# Substitutions in a nanobody directed at an Enterobacterales immunity protein

The target is an immunity protein from Enterobacterales.

Target sequence: MINFKEMIERESVENILLYLAPLRSFPDIDNMFVRYKFEIIEKGLLYPAYANLLKGGMFIEDEKGHTRKGPNWKEPEFVTKKKYGIE

Starting nanobody, numbered sequentially along the chain: QVQLVESGGGLVQAGGSLRLSCTASGYKFGLYLMAWYRQAPGKERELVAAIGKGGGENYADSVKGRFTISRDNTKNTVSLQMDSLKPEDTAVYYCNALEGDRENFITLSFWGQGTQVTVSS

A model of the two together, with the target as the first chain:
């Protein structure tokens, strides 16, 4: 069971996106920030962080607009260390 | 151009209820957040409640358990049910919406004109 509350509260927006954007829809991701770290949504920080990662080649988008891992994508450390119940 | 129109404000006795509504029009992309803020005279604007497109809700501690936010994503209408109203809830209430501009990867923020809520003792 993944502890998304602790993850969202403790990790950077960029690292959370590196983990979640290939796996979850954007409404699902922003929903987690509304619940667990509202200041990111209130300050409008989510889309600019995503845009930087996309332009940096960490993500690509398929023809349906879904986010895929890009050529420069790297697994965030918290995923590699299996924090928050990640397997 | 996104436009937000609020309605439902007015004068109510303490302990009473009001329902605010806000409808968005003119958006080009999805509105990933709709929210209510309020501002009383001499005070700063503060968050009251917010709801994401995915249904996640956030409430200020002062209204939790008394106010309920809800959203109709097909009409992009957000509502705020305000129960057990207190004189301290008196304020101008503002609708806020955030649009994710997918072409420029920026967040655009839009505000309504405000609706007055007055709670008499």
């Amino acid at each position: 069971m993944i502890n998304f509350k602790e993850m969202i509260e403790r990790e950077s927006v960029e690292n959370i996106l590196l983990y979640l954007a290939p796996l979850r829809s954007f409404p699902d991701i922003d929903n987690m920030f509304v619940r667990y770290k509202f200041e990111i949504i209130e300050k409008g920080l989510l889309y600019p962080a995503y845009a930087n990662l996309l332009k940096g080649g960490m993500f690509i988008e398929d023809e349906k607009g879904h986010t895929r891992k890009g050529p420069n994508w790297k697994e965030p450390e918290f995923v590699t260390k299996k924090k928050y119940g990640i397997e | 151009q996104v436009q937000l129109v609020e309605s439902g404000g007015g004068l109510v006795q303490a302990g009473g209820s009001l329902r605010l509504s806000c409808t968005a029009s003119g958006y080009k992309f999805g509105l990933y957040l709709m929210a209510w803020y309020r501002q009383a005279p001499g005070k700063e604007r503060e968050l009251v409640a917010a709801i994401g497109k995915g249904g996640g809700e956030n409430y200020a501690d002062s209204v939790k358990g008394r106010f309920t936010i809800s959203r109709d994503n097909t009409k992009n209408t957000v509502s705020l049910q305000m129960d057990s109203l207190k004189p301290e809830d008196t304020a101008v209430y503002y609708c806020n919406a955030l649009e994710g501009d997918r072409e420029n990867f920026i967040t655009l923020s839009f505000w309504g004109q405000g609706t007055q809520v007055t709670v008499s003792s």

All structures here are computed, so every effect on binding is a prediction rather than a measurement.

## 1. Gly56 to Ser

In the starting nanobody, the first baseline, Gly56 of CDR2 makes a backbone hydrogen bond to the target's Asn31. Predicted binding under serine is impaired, and the baseline stands. No reliable pose emerges. The loop may need a backbone conformation that glycine adopts more easily than other residues.

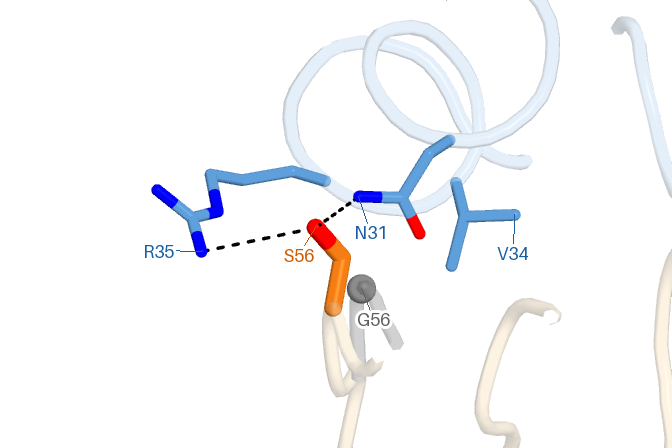
Gly56 to Ser beside target Asn31, Val34 and Arg35, with the old side chain gray, the new one orange and target residues blue. In every panel, a dashed line is a polar contact in that particular model; only those that persist from model to model count as bonds in the text.

## 2. Glu57 to Thr and Gly100 to Lys

Glu57 in CDR2 grazes the target's Val34 and Arg35, while Gly100 in CDR3 grazes its Tyr47. The pair is likely beneficial for binding and becomes the baseline.

Thr57 remains peripheral, but Lys100 forms a salt bridge with target Asp30 and lies against Tyr47. The binder's Phe105 also reaches Tyr47, while its Arg102 loses a salt bridge to target Glu61. Lysine plausibly suits this site by offering a charge to the carboxylate and methylene groups to the ring, although its effect is not isolated.

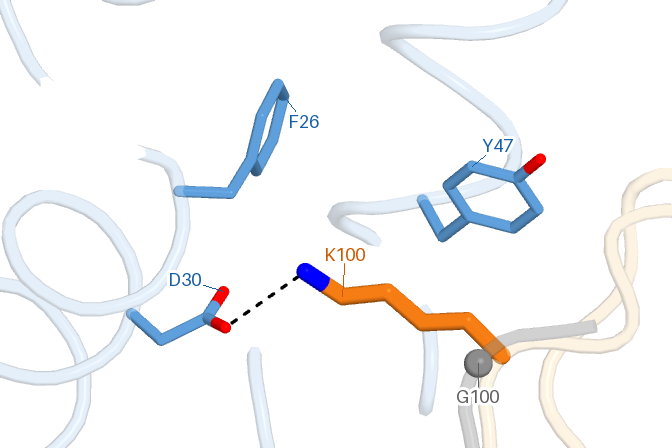
Gly100 to Lys near target Phe26, Asp30 and Tyr47.

## 3. Leu98 to Thr and Thr107 to His

In CDR3, Leu98 rests on the target's Ile41, and Thr107 sits against its Gly44, hydrogen bonding to the backbone. These substitutions push predicted binding sharply downward and are discarded. The complex cannot be modelled with confidence. Threonine may be too short to cover Ile41, or histidine too bulky beside Gly44.

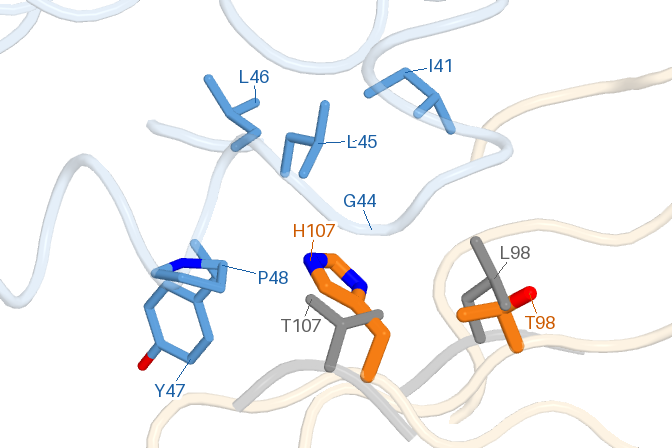
Leu98 to Thr and Thr107 to His near target Ile41, Gly44 and Tyr47.

## 4. Asn58 to Asp and Leu98 to Met

Asn58 in CDR2 hydrogen bonds to the backbone of target Val34 and touches Phe38, while the binder's Leu98 contacts target Ile41. Predicted binding is severely impaired, leaving the baseline unchanged. There is no dependable pose to inspect. Aspartate lacks the hydrogen bond donor of asparagine, a possible cause, though methionine may also contribute.

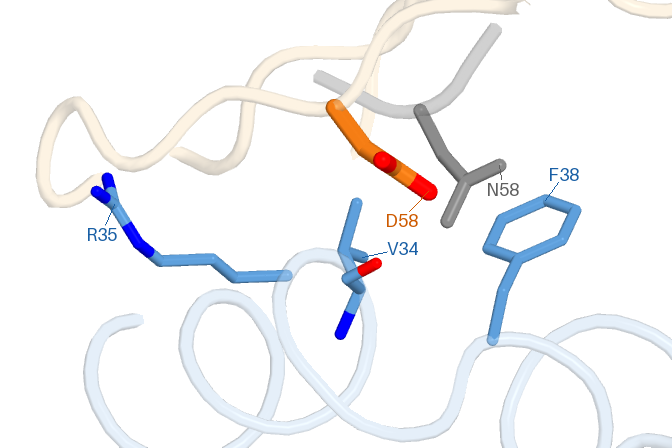
Asn58 to Asp near target Val34, Arg35 and Phe38.

## 5. Gly52 to Ala

Gly52 in CDR2 lies at the edge of the target's Asn31 and Val34. Alanine is likely beneficial for binding and is carried forward. It remains in only marginal contact, and the binder's Leu33 loses its packing against target Val34, so the contacts do not explain the gain. The methyl group may steady the loop.

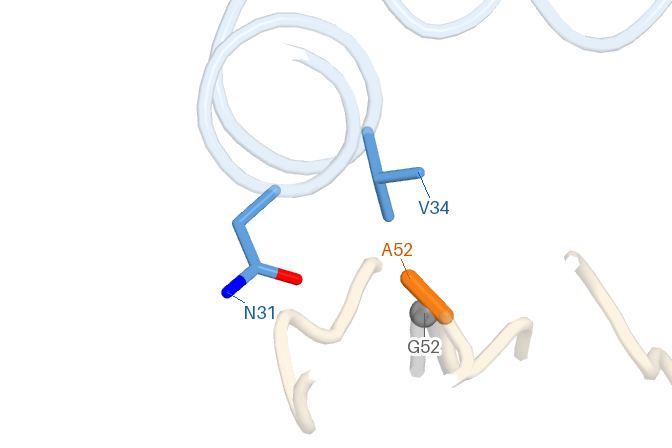
Gly52 to Ala beside target Asn31 and Val34.

## 6. Tyr32 to His and Ala50 to Met

Tyr32 in CDR1 leans on the target's Asp30, and Ala50 in CDR2 on its Phe38. The pair drives predicted binding downward and is not kept. The nanobody docks differently, with His32 against target Tyr47 and Met50 against Phe26 and Tyr47. A long side chain may not fit where alanine meets Phe38, although the loss of tyrosine could also matter.

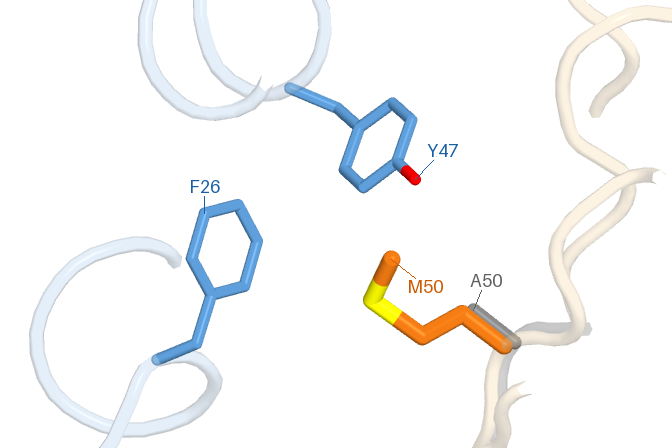
Ala50 to Met near target Phe26 and Tyr47, with the old binder laid onto the new pose.

## 7. Asp101 to Tyr and Thr107 to Pro

Asp101 in CDR3 only brushes the target's Tyr47, whereas Thr107 contacts and hydrogen bonds to its Gly44. Modelled binding is greatly impaired, and the baseline is retained.

Tyr101 finds no stable partner, and Pro107 touches Gly44 without the hydrogen bond. CDR1 and CDR2 gain contacts, but the binder's Lys100 loses its salt bridge to Asp30 and its Phe105 leaves target Lys55. These losses suggest a distorted CDR3, perhaps because proline constrains the backbone.

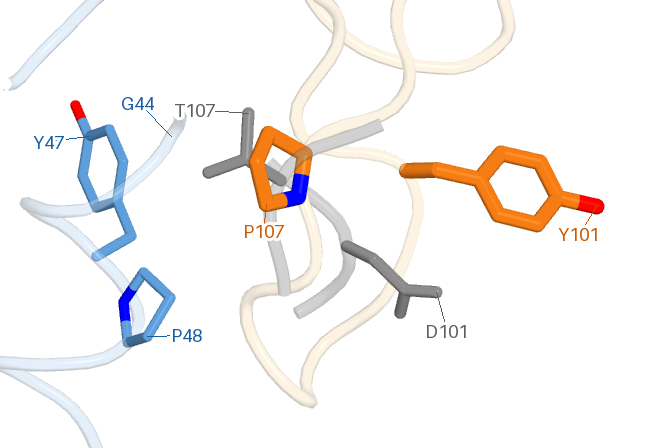
Asp101 to Tyr and Thr107 to Pro with target Gly44, Tyr47 and Pro48.

## 8. Asn58 to Phe

The binder's Asn58 hydrogen bonds to the backbone of target Val34 and packs against Val34 and Phe38. Phenylalanine is likely highly detrimental to binding and is rejected. It retains contact with Phe38 but neither interaction with Val34, and the binder's Phe105 separates from target Lys55. Together with the aspartate variant, this suggests that position 58 needs a compact hydrogen bond donor.

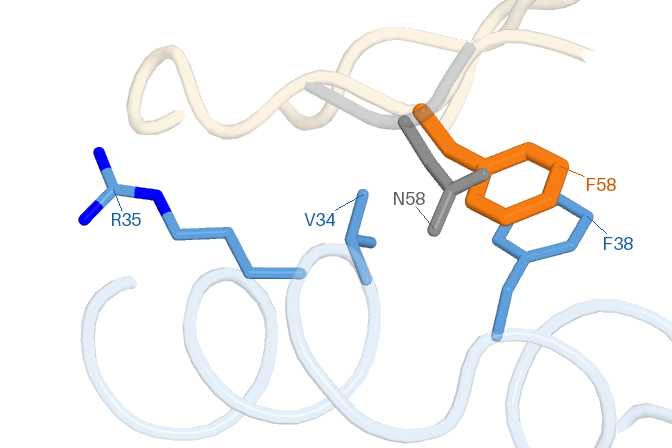
Asn58 to Phe near target Val34, Arg35 and Phe38.

## 9. Gly56 to Arg and Phe105 to Trp

The binder's Gly56 bonds through its backbone to target Asn31, and Phe105 in CDR3 lies on the target's Ala51 and Lys55. Together the substitutions send predicted binding steeply downward, so neither is kept.

Trp105 spreads over target Tyr47, Ala51, Leu54 and Lys55. Arg56 packs against Asn31, Val34 and Arg35, but the binder's backbone hydrogen bonds to Asn31 from positions 54 and 56 disappear. Repulsion from Arg35 may compound the cost of replacing glycine already seen with serine.

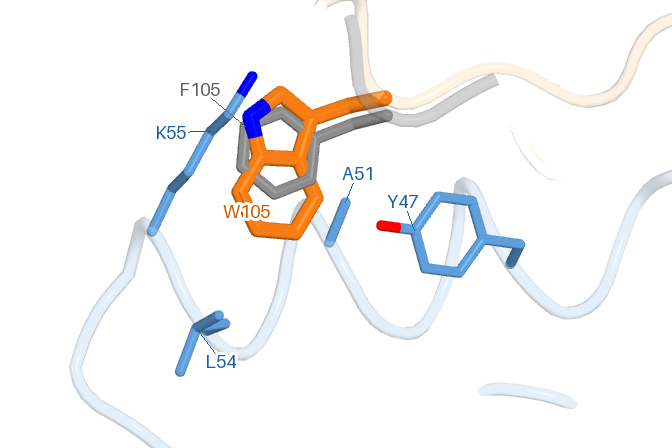
Phe105 to Trp against target Tyr47, Ala51, Leu54 and Lys55.

## 10. Lys100 to Glu and Arg102 to Trp

In CDR3, Lys100 pairs with the target's Asp30 and rests on its Tyr47, which Arg102 only skims. Predicted binding is heavily impaired, and the baseline remains. No credible pose is obtained. Glutamate would face Asp30 with a like charge, a plausible penalty that cannot be separated from the effect of tryptophan.

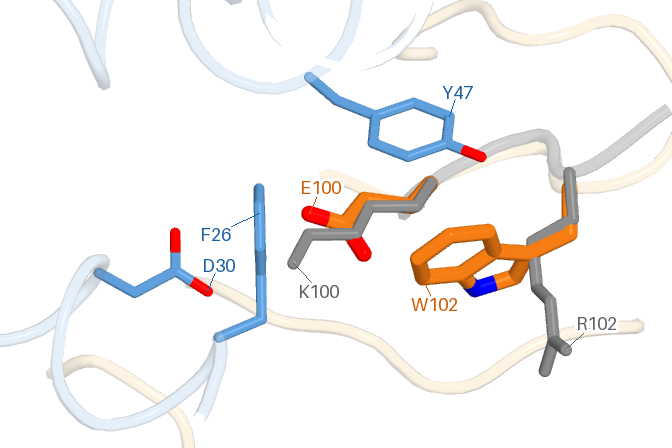
Lys100 to Glu and Arg102 to Trp with target Phe26, Asp30 and Tyr47.

## 11. Gly55 to Glu and Leu98 to His

Gly55 in CDR2 grazes the target's Asn31, and Leu98 in CDR3 covers its Ile41. The pair is likely neutral for binding and is not adopted.

Glu55 stays peripheral, while His98 hydrogen bonds to the Ile41 backbone and touches target Glu42. The binder's Ala52 settles against Asn31 and Val34, but its Tyr32 leaves Asp30. The new polar contact may compensate for the lost hydrophobic one.

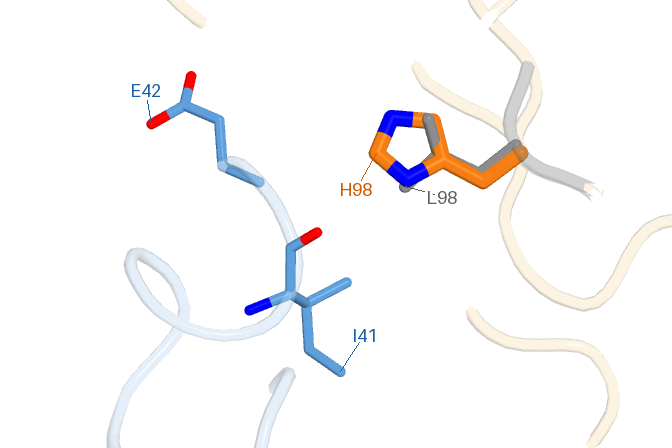
Leu98 to His beside target Ile41 and Glu42.

## 12. Leu33 to Val and Gly54 to Ile

Leu33 in CDR1 contacts the target's Phe38 and Ile41, and Gly54 in CDR2 makes a backbone hydrogen bond to its Asn31. The pair pushes predicted binding upward and becomes the baseline.

Val33 keeps only Ile41, while Ile54 exchanges the hydrogen bond for packing against target Pro27, Asp28 and Asn31. The binder's Ala52 closes on Asn31 and Val34, although its Phe105 leaves Lys55. Isoleucine may cover surface that glycine leaves exposed, and the smaller valine may let CDR2 sit closer.

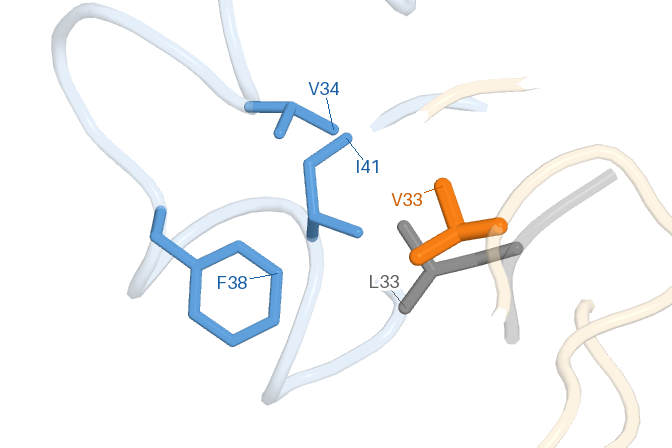
Leu33 to Val near target Val34, Phe38 and Ile41.

## 13. Ile106 to Leu and Thr107 to Ser

In CDR3, Ile106 brushes the target's Tyr47 and Pro48, and Thr107 sits on its Gly44 with a hydrogen bond to the backbone. Predicted binding is improved, and both substitutions are carried forward.

Leu106 remains marginal, Ser107 touches Gly44 without the hydrogen bond, and the binder's Tyr32 gains contact with target Ile41. That bond therefore appears dispensable, and a small side chain may matter more, though either substitution could account for the gain.

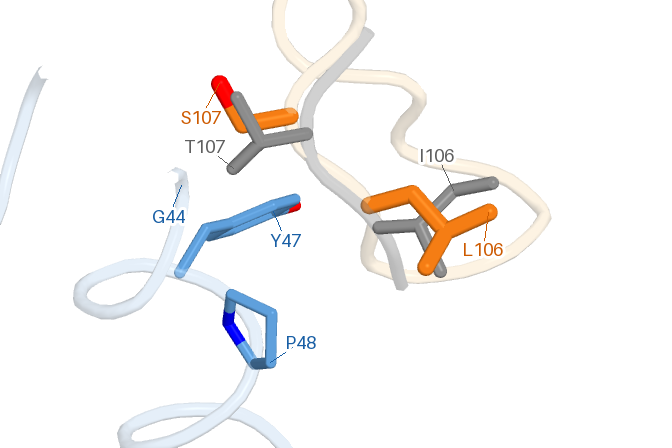
Ile106 to Leu and Thr107 to Ser near target Gly44, Tyr47 and Pro48.

## 14. Ile54 to Asp and Phe105 to Gly

The binder's Ile54 covers target Pro27, Asp28 and Asn31, and its Phe105 covers target Tyr47 and Ala51. The substitutions are likely very detrimental to binding and are dropped. Neither new residue maintains contact with the target. Hydrophobic packing is removed from both CDR2 and CDR3, and aspartate may also be repelled by Asp28.

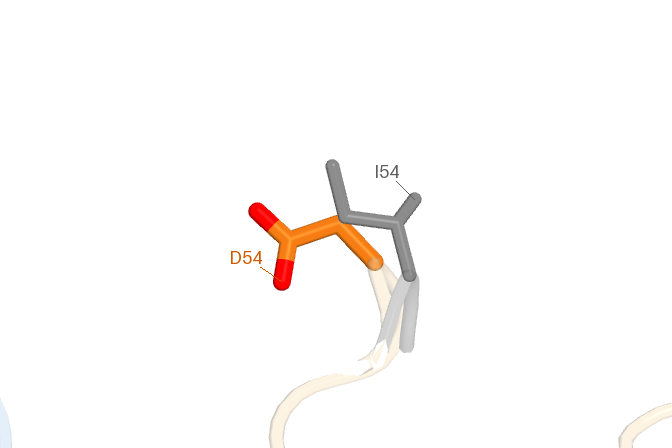
Ile54 to Asp, with the old binder laid onto the new pose and no target residue close enough to be drawn.

## 15. Ile54 to Gly and Lys100 to Tyr

The binder's Ile54 packs around target Pro27, Asp28 and Asn31, while its Lys100 engages target Asp30 and Tyr47. This variant moves predicted binding downward, and the baseline holds.

The binder's Gly54 and Gly55 regain backbone hydrogen bonds to Asn31, and Tyr100 keeps the Tyr47 contact without the salt bridge. The recovered bonds apparently cannot offset losing both the isoleucine packing and the charge pair.

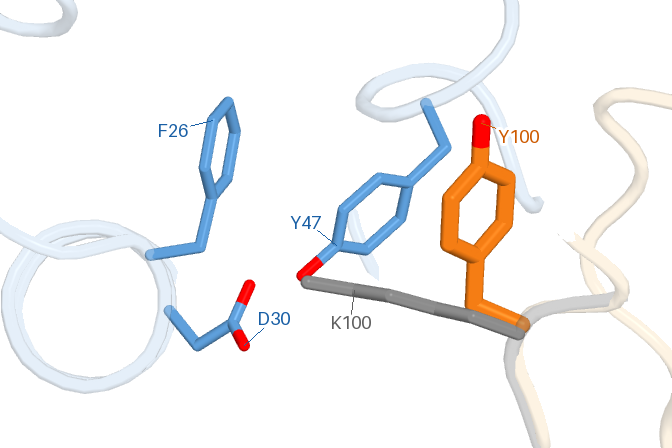
Lys100 to Tyr near target Phe26, Asp30 and Tyr47.

## 16. Ala50 to Phe and Leu106 to Met

The binder's Ala50 meets target Phe38, and its Leu106 lightly touches target Tyr47. Computed binding is strongly impaired, so the variant is set aside.

The pose changes, placing Phe50 on target Gly44, Tyr47 and Pro48 and Met106 loosely near a different patch that includes Pro22 and His66. Both variants that enlarge Ala50 relocate the nanobody, which suggests little spare room against Phe38.

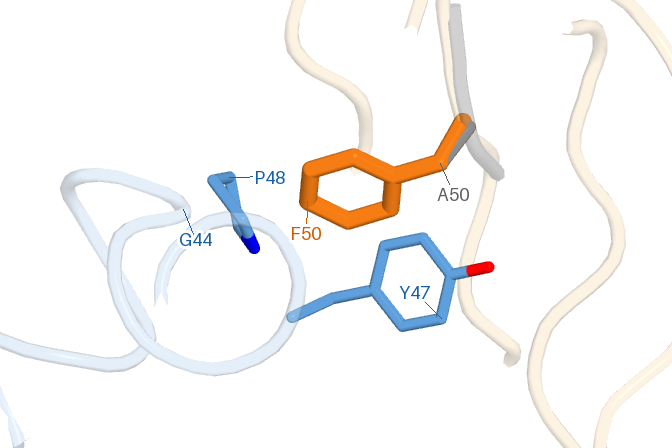
Ala50 to Phe near target Gly44, Tyr47 and Pro48, with the old binder laid onto the new pose.

## 17. Phe105 to Met

The binder's Phe105 lies across target Tyr47 and Ala51. Methionine is likely neutral for binding, and phenylalanine is retained. Met105 preserves both contacts and adds target Tyr50, while the binder's Ser107 loses touch with Gly44. A flexible hydrophobic chain evidently serves about as well as the ring.

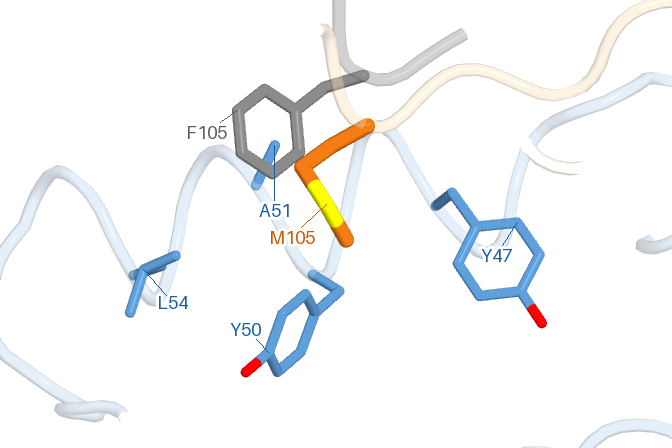
Phe105 to Met against target Tyr47, Tyr50, Ala51 and Leu54.

## 18. Val33 to Ile and Phe105 to Tyr

The binder's Val33 touches target Ile41, and its Phe105 touches target Tyr47 and Ala51. These small enlargements push predicted binding far downward and are not kept.

Ile33 extends to target Val34 and Phe38, Tyr105 retains the contacts of phenylalanine, and the binder's Tyr32 loses Ile41. The contacts hardly explain so large a decline. Crowding at position 33 or a poorly accommodated hydroxyl at 105 is possible.

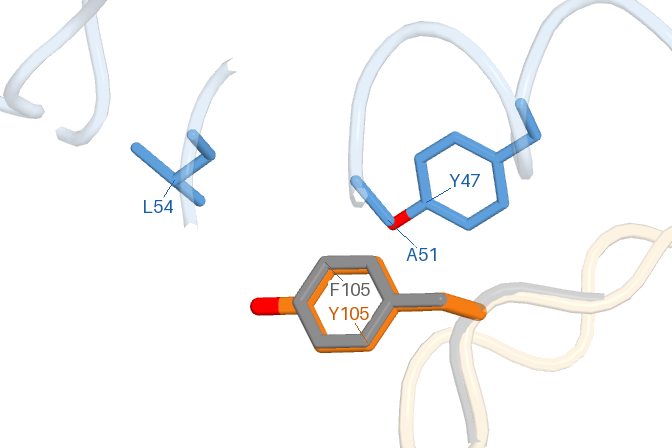
Phe105 to Tyr near target Tyr47, Ala51 and Leu54.

## 19. Gly55 to His and Ser107 to Leu

The binder's Gly55 skims target Asn31, and its Ser107 rests on target Gly44. Predicted binding is markedly impaired, and the baseline is unchanged.

His55 remains peripheral and Leu107 still meets Gly44, but the binder's Tyr32 loses target Ile41. Since a variant with glutamate at 55 is tolerated, bulk at 107 is the likelier cause, consistent with the earlier histidine there.

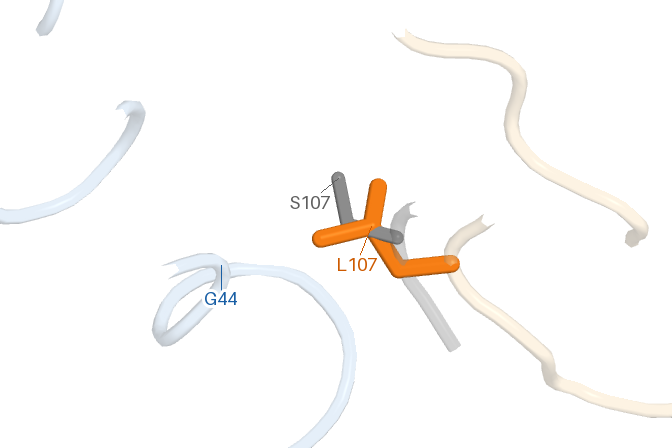
Ser107 to Leu beside target Gly44.

## The resulting design and what the target favors

The best design is variant 13, which combines Val33, Ala52, Ile54, Thr57, Lys100, Leu106 and Ser107. Its interface is modelled confidently, and its predicted binding is far better than that of the starting nanobody.

Final sequence: QVQLVESGGGLVQAGGSLRLSCTASGYKFGLYVMAWYRQAPGKERELVAAIAKIGGTNYADSVKGRFTISRDNTKNTVSLQMDSLKPEDTAVYYCNALEKDRENFLSLSFWGQGTQVTVSS

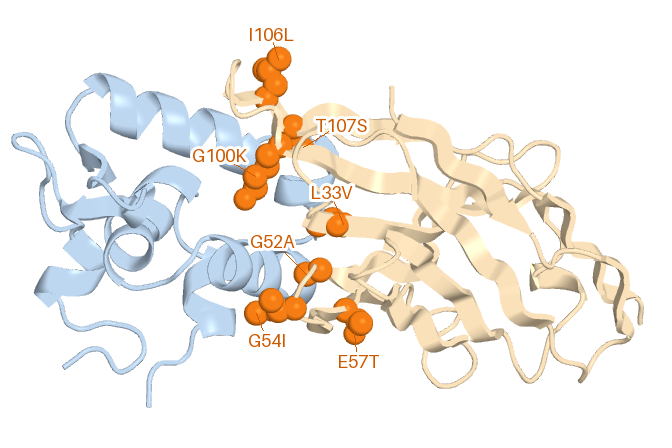
The final complex, with the target pale blue, the binder pale orange and side chains that differ from the start as orange spheres.

The predictions favor close, mostly hydrophobic packing over the target's Val34, Phe38 and Ile41. The binder's Tyr32, Val33 and Leu98 surround Ile41, with histidine apparently tolerated at 98. Its Leu47 and Ala50 meet Phe38, and its Ala52 meets Val34. On either side, the favored binder residues are isoleucine at 54, against target Pro27, and phenylalanine or methionine at 105, against target Tyr47 and Ala51.

The favored polar contacts join the binder's Lys100 to target Asp30, its Asn58 to the Val34 backbone and its Gly56 backbone to Asn31. The framework residue Tyr37, never varied, hydrogen bonds to target Glu42.

The predictions argue against replacing Gly56 or Asn58, against bulk at binder positions 50 and 107, and against proline at 107. They also disfavor charges that match a nearby target residue, such as an acid facing Asp28 or Asp30, or arginine beside Arg35. Much of this evidence comes from paired substitutions, so the preferences at individual positions remain inferences.